The target is a KfrA N-terminal DNA-binding domain-containing protein from Pseudomonas.

Target sequence: MSEHNQDSLAGLYQLADALNLTLSAGEKQILEAWMRSQPQTGVIDKVLNQTQHLIEREKQRTSELMAQAKASESELQQNAEQREAVIRQWLAAKQQAAAEVGARPTQTLGAEQAELIRQSVDEAVKARMQGLVQQVESALALLAQSHQAPVEH

Starting minibinder sequence: SSSPEELREAFRKARSGGSPAEVLEALSEVARNSDSDEVLMDVGLFLFILVLRRPEAAEEAARIVREMIKNAGPETKEVLRHILRRLERIARQ

Predicted complex (target, then binder):
């Protein structure tokens, strides 16, 4: 009895994996309880209702998480755009200041080189943040696929 | 009983095919060939969960459950009829 239930349960989990159907903890509990208790006719509608309510709550929670992730992605995108605009304005101002200082001897030239290096670092940091945003977007898309309706191919 | 081996065979076919239609056909083959009420009830609940997650599979899942009912013992038939009614409702949506 116990060995049969564990073997059948493992088979069902392998089938779910093959369908890209990631079972929630609640869905696993329902399968385990079902196999353990062998539901009788008198309780079957209650079990099916509980299953349906659990899955509907999981769908709603997934939808809320996806909406939060989308809002966070939009926020990160807007922040990256704002930083890029600030950096571009800063570079333009420093390029103009460097052109004016290029007519002067030595002291001002060293300070402007240090400033241009700092701005180059800031630009590299911005590019890195855009890459991280893209990685977050990709991870959220994969998560969304694991909770959606059927895999097409 | 033959249940664990039959589920493993369905899994093997599902892995080789990789599409939902091929997995459902493998489950249908298990359901037609099984003489185990435990397997039939387990497949029935699995199909219900699948359809709740993927309602477009409801019509095919209902077809499989109708076939399982033909081979099921009296108590298992009644459980599968409860499942079938819900699958048919989802298929009409």
């Amino acid at each position: 009895m116990s060995e049969h239930n564990q073997d059948s349960l493992a088979g069902l989990y392998q089938l779910a994996d093959a369908l890209n159907l990631t079972l929630s903890a609640g869905e696993k509990q329902i399968l385990e309880a079902w196999m353990r208790s062998q539901p009788q006719t008198g309780v079957i509608d209650k079990v099916l209702n509980q299953t349906q309510h659990l899955i509907e709550r999981e769908k709603q929670r997934t939808s809320e998480l996806m909406a939060q992730a989308k809002a966070s992605e939009s926020e990160l995108q807007q922040n990256a755009e704002q930083r890029e605009a600030v950096i571009r304005q800063w570079l333009a101002a420093k390029q103009q200041a460097a052109a004016e200082v290029g007519a002067r001897p030595t002291q001002t030239l060293g300070a402007e080189q240090a400033e241009l290096i700092r701005q180059s670092v800031d630009e590299a940091v911005k590019a890195r943040m855009q890459g991280l945003v893209q990685q977050v977007e990709s991870a959220l898309a994969l998560l969304a696929q694991s909770h959606q309706a059927p895999v097409e191919h | 009983s033959s249940s664990p081996e039959e589920l493993r065979e369905a899994f093997r076919k599902a892995r080789s095919g990789g599409s939902p239609a091929e997995v459902l056909e493998a489950l249908s083959e298990v359901a037609r060939n099984s003489d185990s009420d435990e397997v039939l009830m387990d497949v029935g609940l699995f199909l219900f969960i699948l359809v709740l997650r993927r309602p477009e599979a409801a019509e095919e899942a209902a077809r499989i459950v109708r076939e399982m009912i033909k081979n099921a013992g009296p108590e298992t038939k009644e459980v599968l009829r409860h499942i079938l009614r819900r699958l048919e409702r989802i298929a009409r949506q």

The structures and effects described here come from a computational model and have not been verified by experiment.

The first mutant is L50Q, at a binder leucine that rests against the target's L19 and L21. It is predicted to destabilize the complex. The model finds no reliable binding mode, perhaps because a polar amide is a poor partner for leucines.

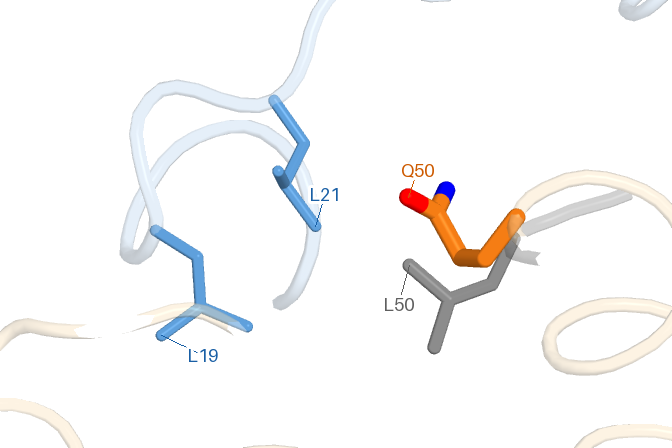
L50Q near target L19 and L21, with the old side chain in gray, the new one in orange and target residues in blue. Throughout, dashed lines are the polar contacts of just the one model drawn; some don't hold up in repeat predictions, and the text doesn't count them.

R54M replaces a loop arginine that hydrogen-bonds to the target's backbone at L19 and N20. This mutation is predicted to be deleterious, and the binder's placement becomes uncertain. Methionine's side chain cannot donate those bonds, which likely explains the loss.

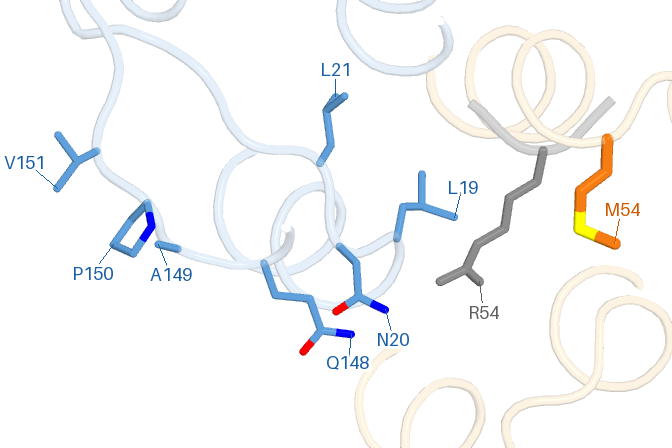
R54M beside target L19, N20 and L21.

The binder's I83, in helix 5, lies against target W34 and L48. Mutating it, in I83E, is predicted to destabilize the complex severely. No convincing pose emerges, probably because burying a carboxylate among nonpolar side chains is costly.

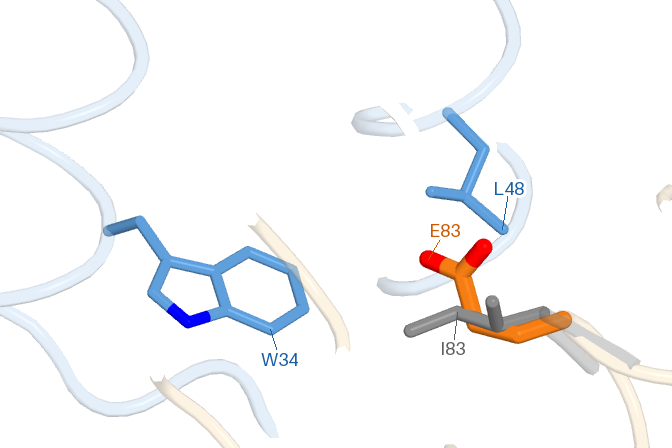
I83E, overlaid on the earlier pose, with target W34 and L48.

The next mutant combines D42F, F48H and H82M. On the target, the original aspartate touches M35, the phenylalanine meets L48 and T51, and the histidine contacts I44 and hydrogen-bonds to D45. The combination is predicted to be deleterious. With no dependable pose and simultaneous changes, the blame cannot be assigned.

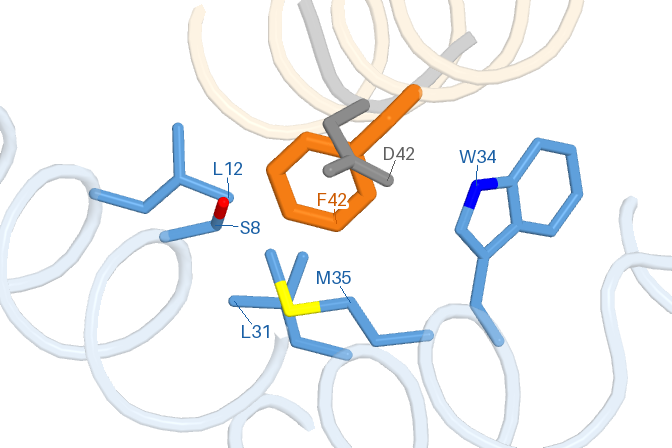
D42F, overlaid on the earlier pose, with target L12, W34 and M35.

H82K changes only that histidine, the partner of target I44 and D45. The lysine is predicted to stabilize the complex, and this mutant becomes the working design. It keeps the I44 contact and forms a salt bridge with D45, while binder I49 gains a contact with target E27. A dependable positive charge probably suits the aspartate better than a mostly neutral histidine does.

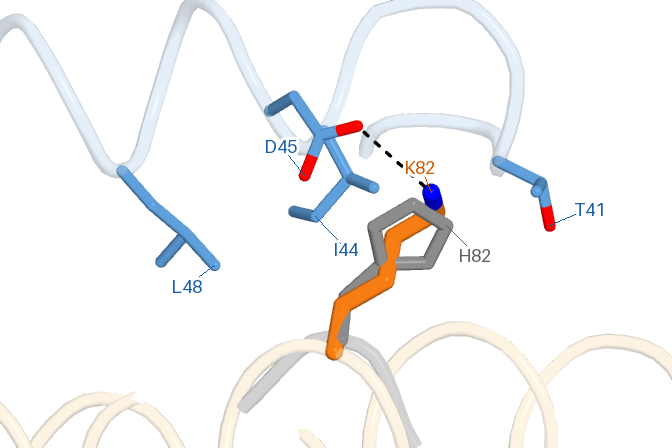
H82K with target I44 and D45.

F46I alters a helix 3 residue nestled among the target's L12, L15, A16 and L19. It is predicted to be strongly deleterious, leaving no clear docking arrangement. Isoleucine is hydrophobic too, but is probably too short to cover the surface the ring spans.

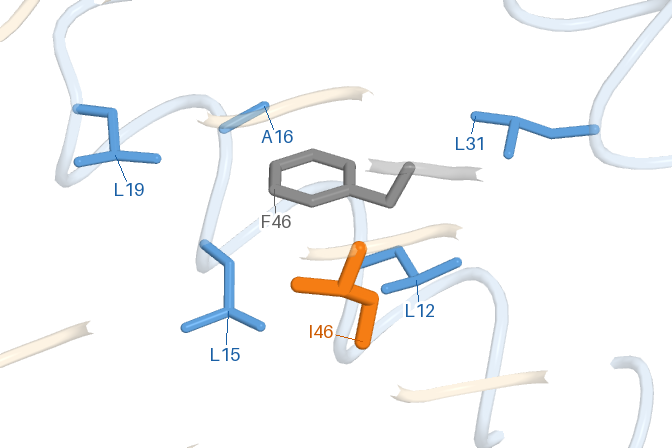
F46I, overlaid on the earlier pose, with target L12, L15, A16 and L19.

P4F, F48H and R54F arrive together. The binder's proline touches target H4 and D7, its phenylalanine sits on L48 and T51, and its arginine contacts L21 and bonds to the backbone of L19 and N20. The trio is predicted to destabilize the complex greatly, and the model cannot place the binder with confidence. Losing the arginine may contribute, as R54M suggests, but the effects cannot be separated.

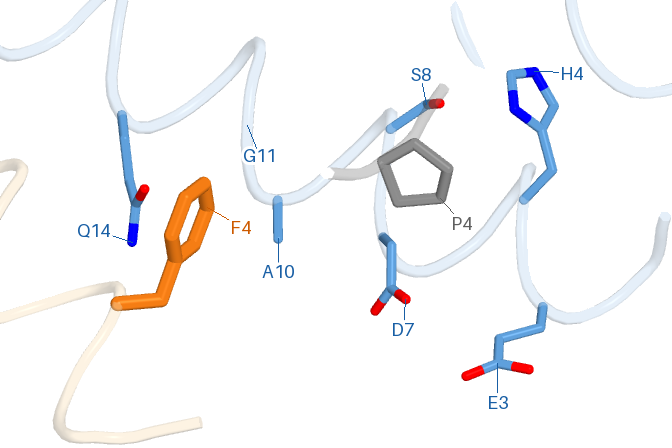
P4F, overlaid on the earlier pose, with target H4 and D7.

Binder R53 leans on target L21, hydrogen-bonds to the backbone of T22 and forms a salt bridge with E27. The R53M mutant is predicted to be highly deleterious. Its pose is unresolved, plausibly because methionine can mimic arginine's greasy stem but not its charged, hydrogen-bonding tip.

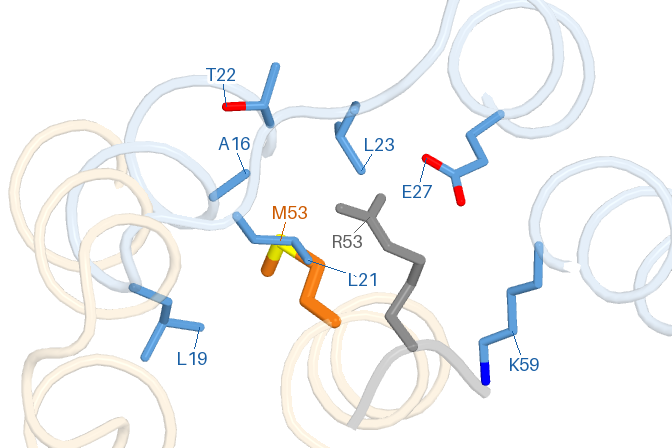
R53M, overlaid on the earlier pose, with target L21, T22 and E27.

L45F swaps out a binder leucine that contacts target I30, L31 and W34. The change is predicted to be beneficial and joins H82K in the working design. Phenylalanine keeps those neighbors and also reaches the target's L48 and T51. It seems to fill spare room between target helices.

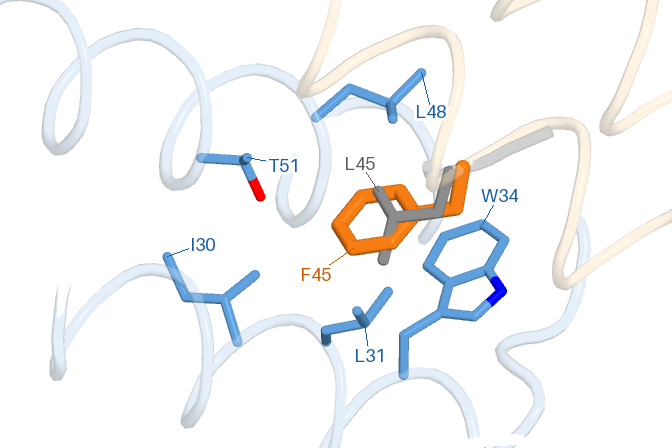
L45F among target I30, L31, W34, L48 and T51.

In helix 1, R8T replaces the binder's salt-bridge partner for target D7. It is predicted to destabilize the complex sharply, and no trustworthy pose remains. Threonine is short and uncharged, so the lost ion pair is the likely cause.

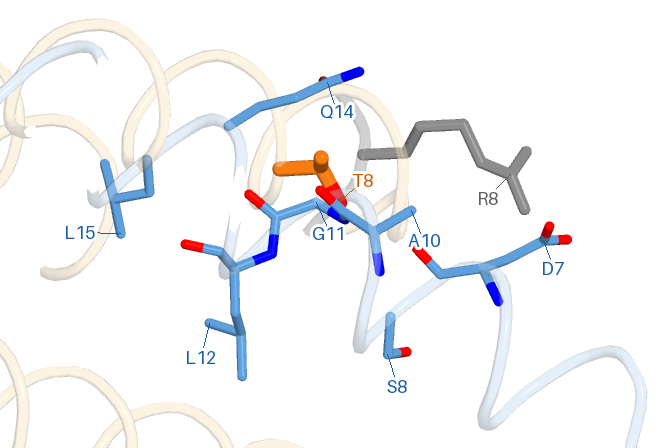
R8T, overlaid on the earlier pose, with target D7 and its neighbors.

Binder M41 touches target W34 and Q38, and its backbone hydrogen-bonds to W34. M41W is predicted to be neutral, so the working design stays as it is. Tryptophan preserves these interactions and adds target P39, but binder D42 loses a hydrogen bond to Q38. The gain and loss may cancel.

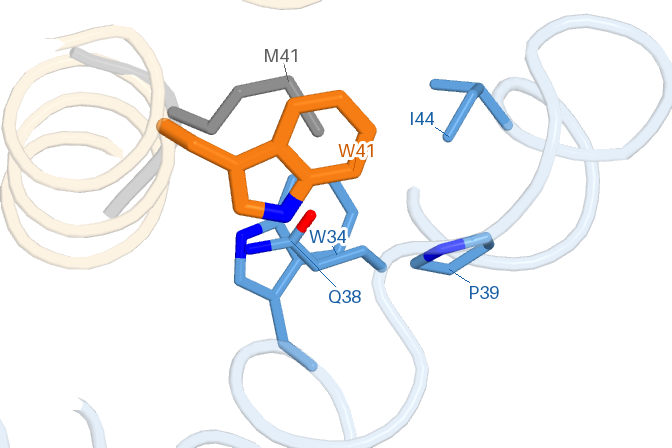
M41W with target W34, Q38 and P39.

F48M changes the binder's ring that lies on target L48 and T51. The mutation is predicted to be very deleterious. Methionine touches the same residues, though binder L52 loses contact with T51. That small difference hardly explains so large an effect, but a rigid ring may support the local packing better than a flexible chain.

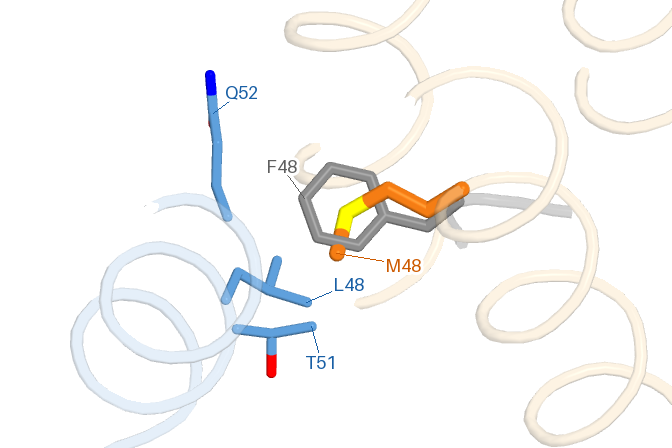
F48M with target L48, T51 and Q52.

Next comes D42L, at the binder aspartate that touches target M35 and hydrogen-bonds to Q38. It is predicted to destabilize the complex substantially. Leucine contacts target L12 and M35 but cannot make the hydrogen bond. Farther away, binder L27 parts from target L15, and binder R54 loses its bond to the N20 backbone. The aspartate may help hold the whole binder in register.

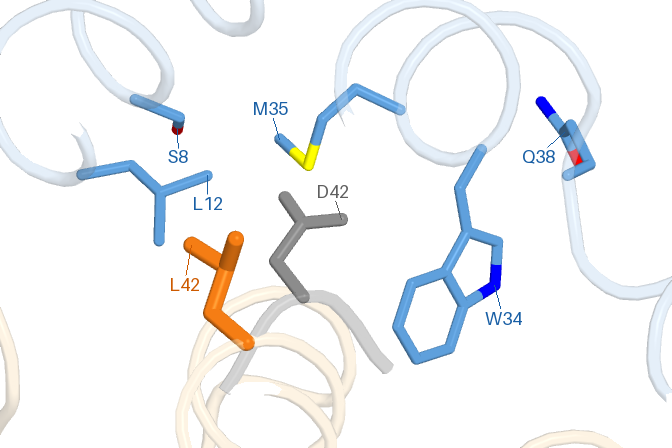
D42L with target L12, M35 and Q38.

Another mutant brings together E38F, M41R and K82R. Beforehand, binder E38 only grazes target N5 and Q38, M41 engages W34 and Q38, and K82 contacts I44 and pairs with D45. Together they are predicted to stabilize the complex, and all three enter the working design.

Binder F38 now rests on target Q38, while R41 merely brushes W34, Q38 and P39. Binder R82 keeps the lysine's contacts, including the salt bridge, and D42 gains a hydrogen bond to target W34. The added packing and hydrogen bond could both help, but no single mutation can be credited.

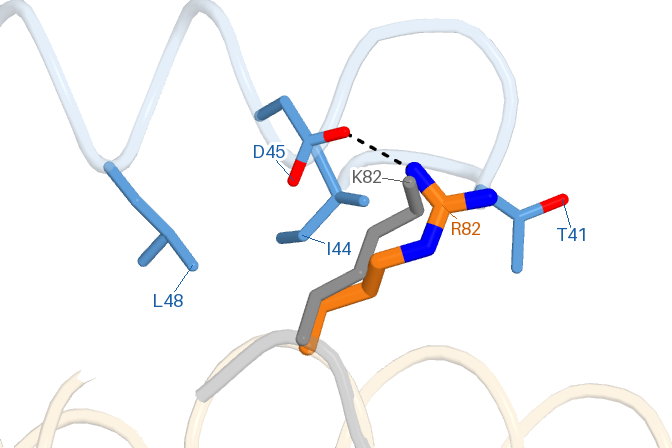
K82R with target I44 and D45.

D42S acts on an aspartate that now hydrogen-bonds to target W34 and Q38 while touching M35. The mutant is predicted to be strongly deleterious. Serine only skims target L12. Binder F38 picks up target M35, but binder V23, L50 and R54 lose interactions with A18, L19 and the N20 backbone, respectively. Polarity alone appears insufficient, and aspartate's reach and carboxylate probably both matter.

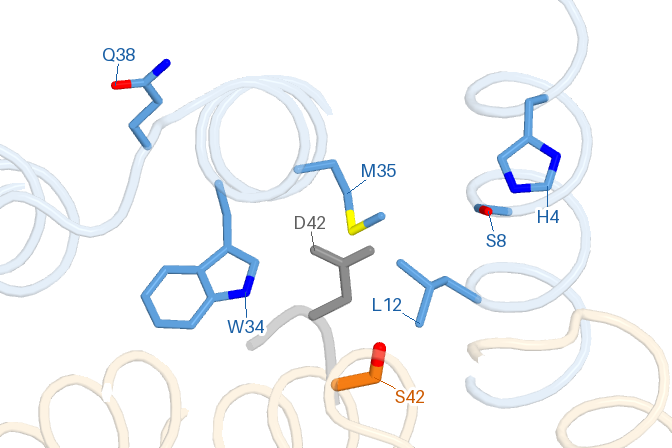
D42S with target L12, W34, M35 and Q38.

R41L, R53Q and R82K are then tried together. Binder R41 lightly touches target W34, Q38 and P39, R53 engages L21, T22 and E27, and R82 contacts I44 and pairs with D45. This set is predicted to destabilize the complex heavily and gives no credible pose. R53Q is a reasonable suspect, since removing that charge was costly before and lysine has served at position 82, but it is not tested alone.

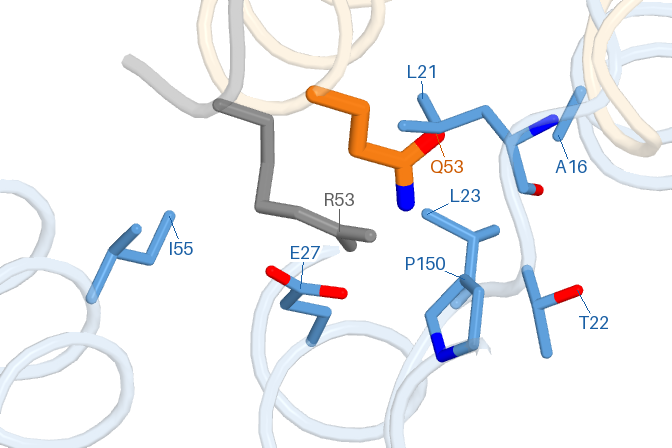
R53Q, overlaid on the earlier pose, with target L21, T22 and E27.

D42L returns in the updated working design, where the aspartate bonds to target W34 and Q38 and touches M35. Once more it is predicted to be severely deleterious. Leucine contacts target L12 and M35, and the binder shifts. Its R41 gains hydrogen bonds to target W34 and its F38 moves from Q38 to M35, while its V23 and F45 lose target A18 and L48. Again, extra hydrophobic contact seems unable to replace the aspartate's polar anchoring.

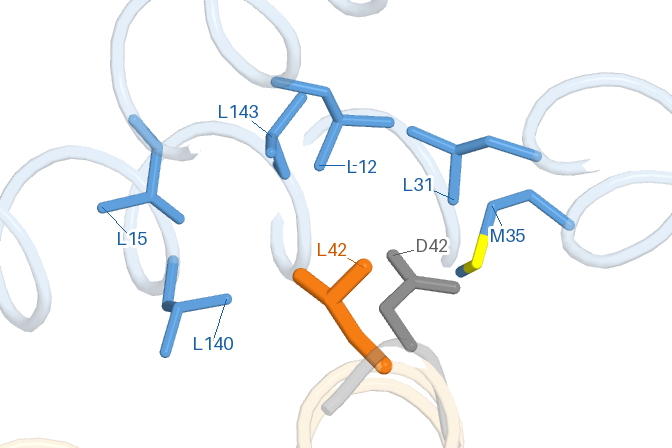
D42L, with the old binder overlaid on the new pose, near target L12, L31 and M35.

The best design overall carries E38F, M41R, L45F and H82R. It is predicted to form a much more stable complex than the starting design, with a confidently modelled interface.

Final sequence: SSSPEELREAFRKARSGGSPAEVLEALSEVARNSDSDFVLRDVGFFLFILVLRRPEAAEEAARIVREMIKNAGPETKEVLRRILRRLERIARQ

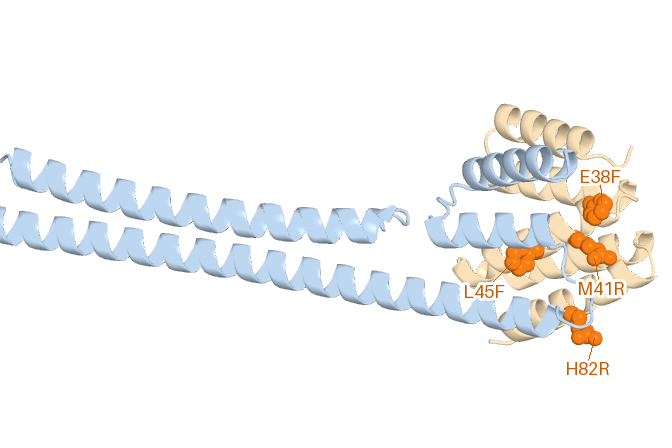
The final complex, with the target in pale blue, the binder in pale orange and the changed side chains as orange spheres.

For this target, the predictions favor a hydrophobic center built on the binder's helix 3. Phenylalanine suits position 45 against target I30, L31 and W34, position 46 against L12, L15, A16 and L19, and position 48 against L48 and T51. Binder L50 and I83 are best kept nonpolar.

Around that center, the model prefers specific polar partners: binder R8 for target D7, R53 for E27 and the T22 backbone, R54 for the L19 and N20 backbone, and lysine or arginine at 82 for D45. Position 42 favors aspartate, bonded to target W34 and Q38, whereas position 41 appears more tolerant. The changes to avoid are trading the central rings for smaller or more flexible side chains, putting polar groups on the hydrophobic patches, and stripping the charge from the polar anchors.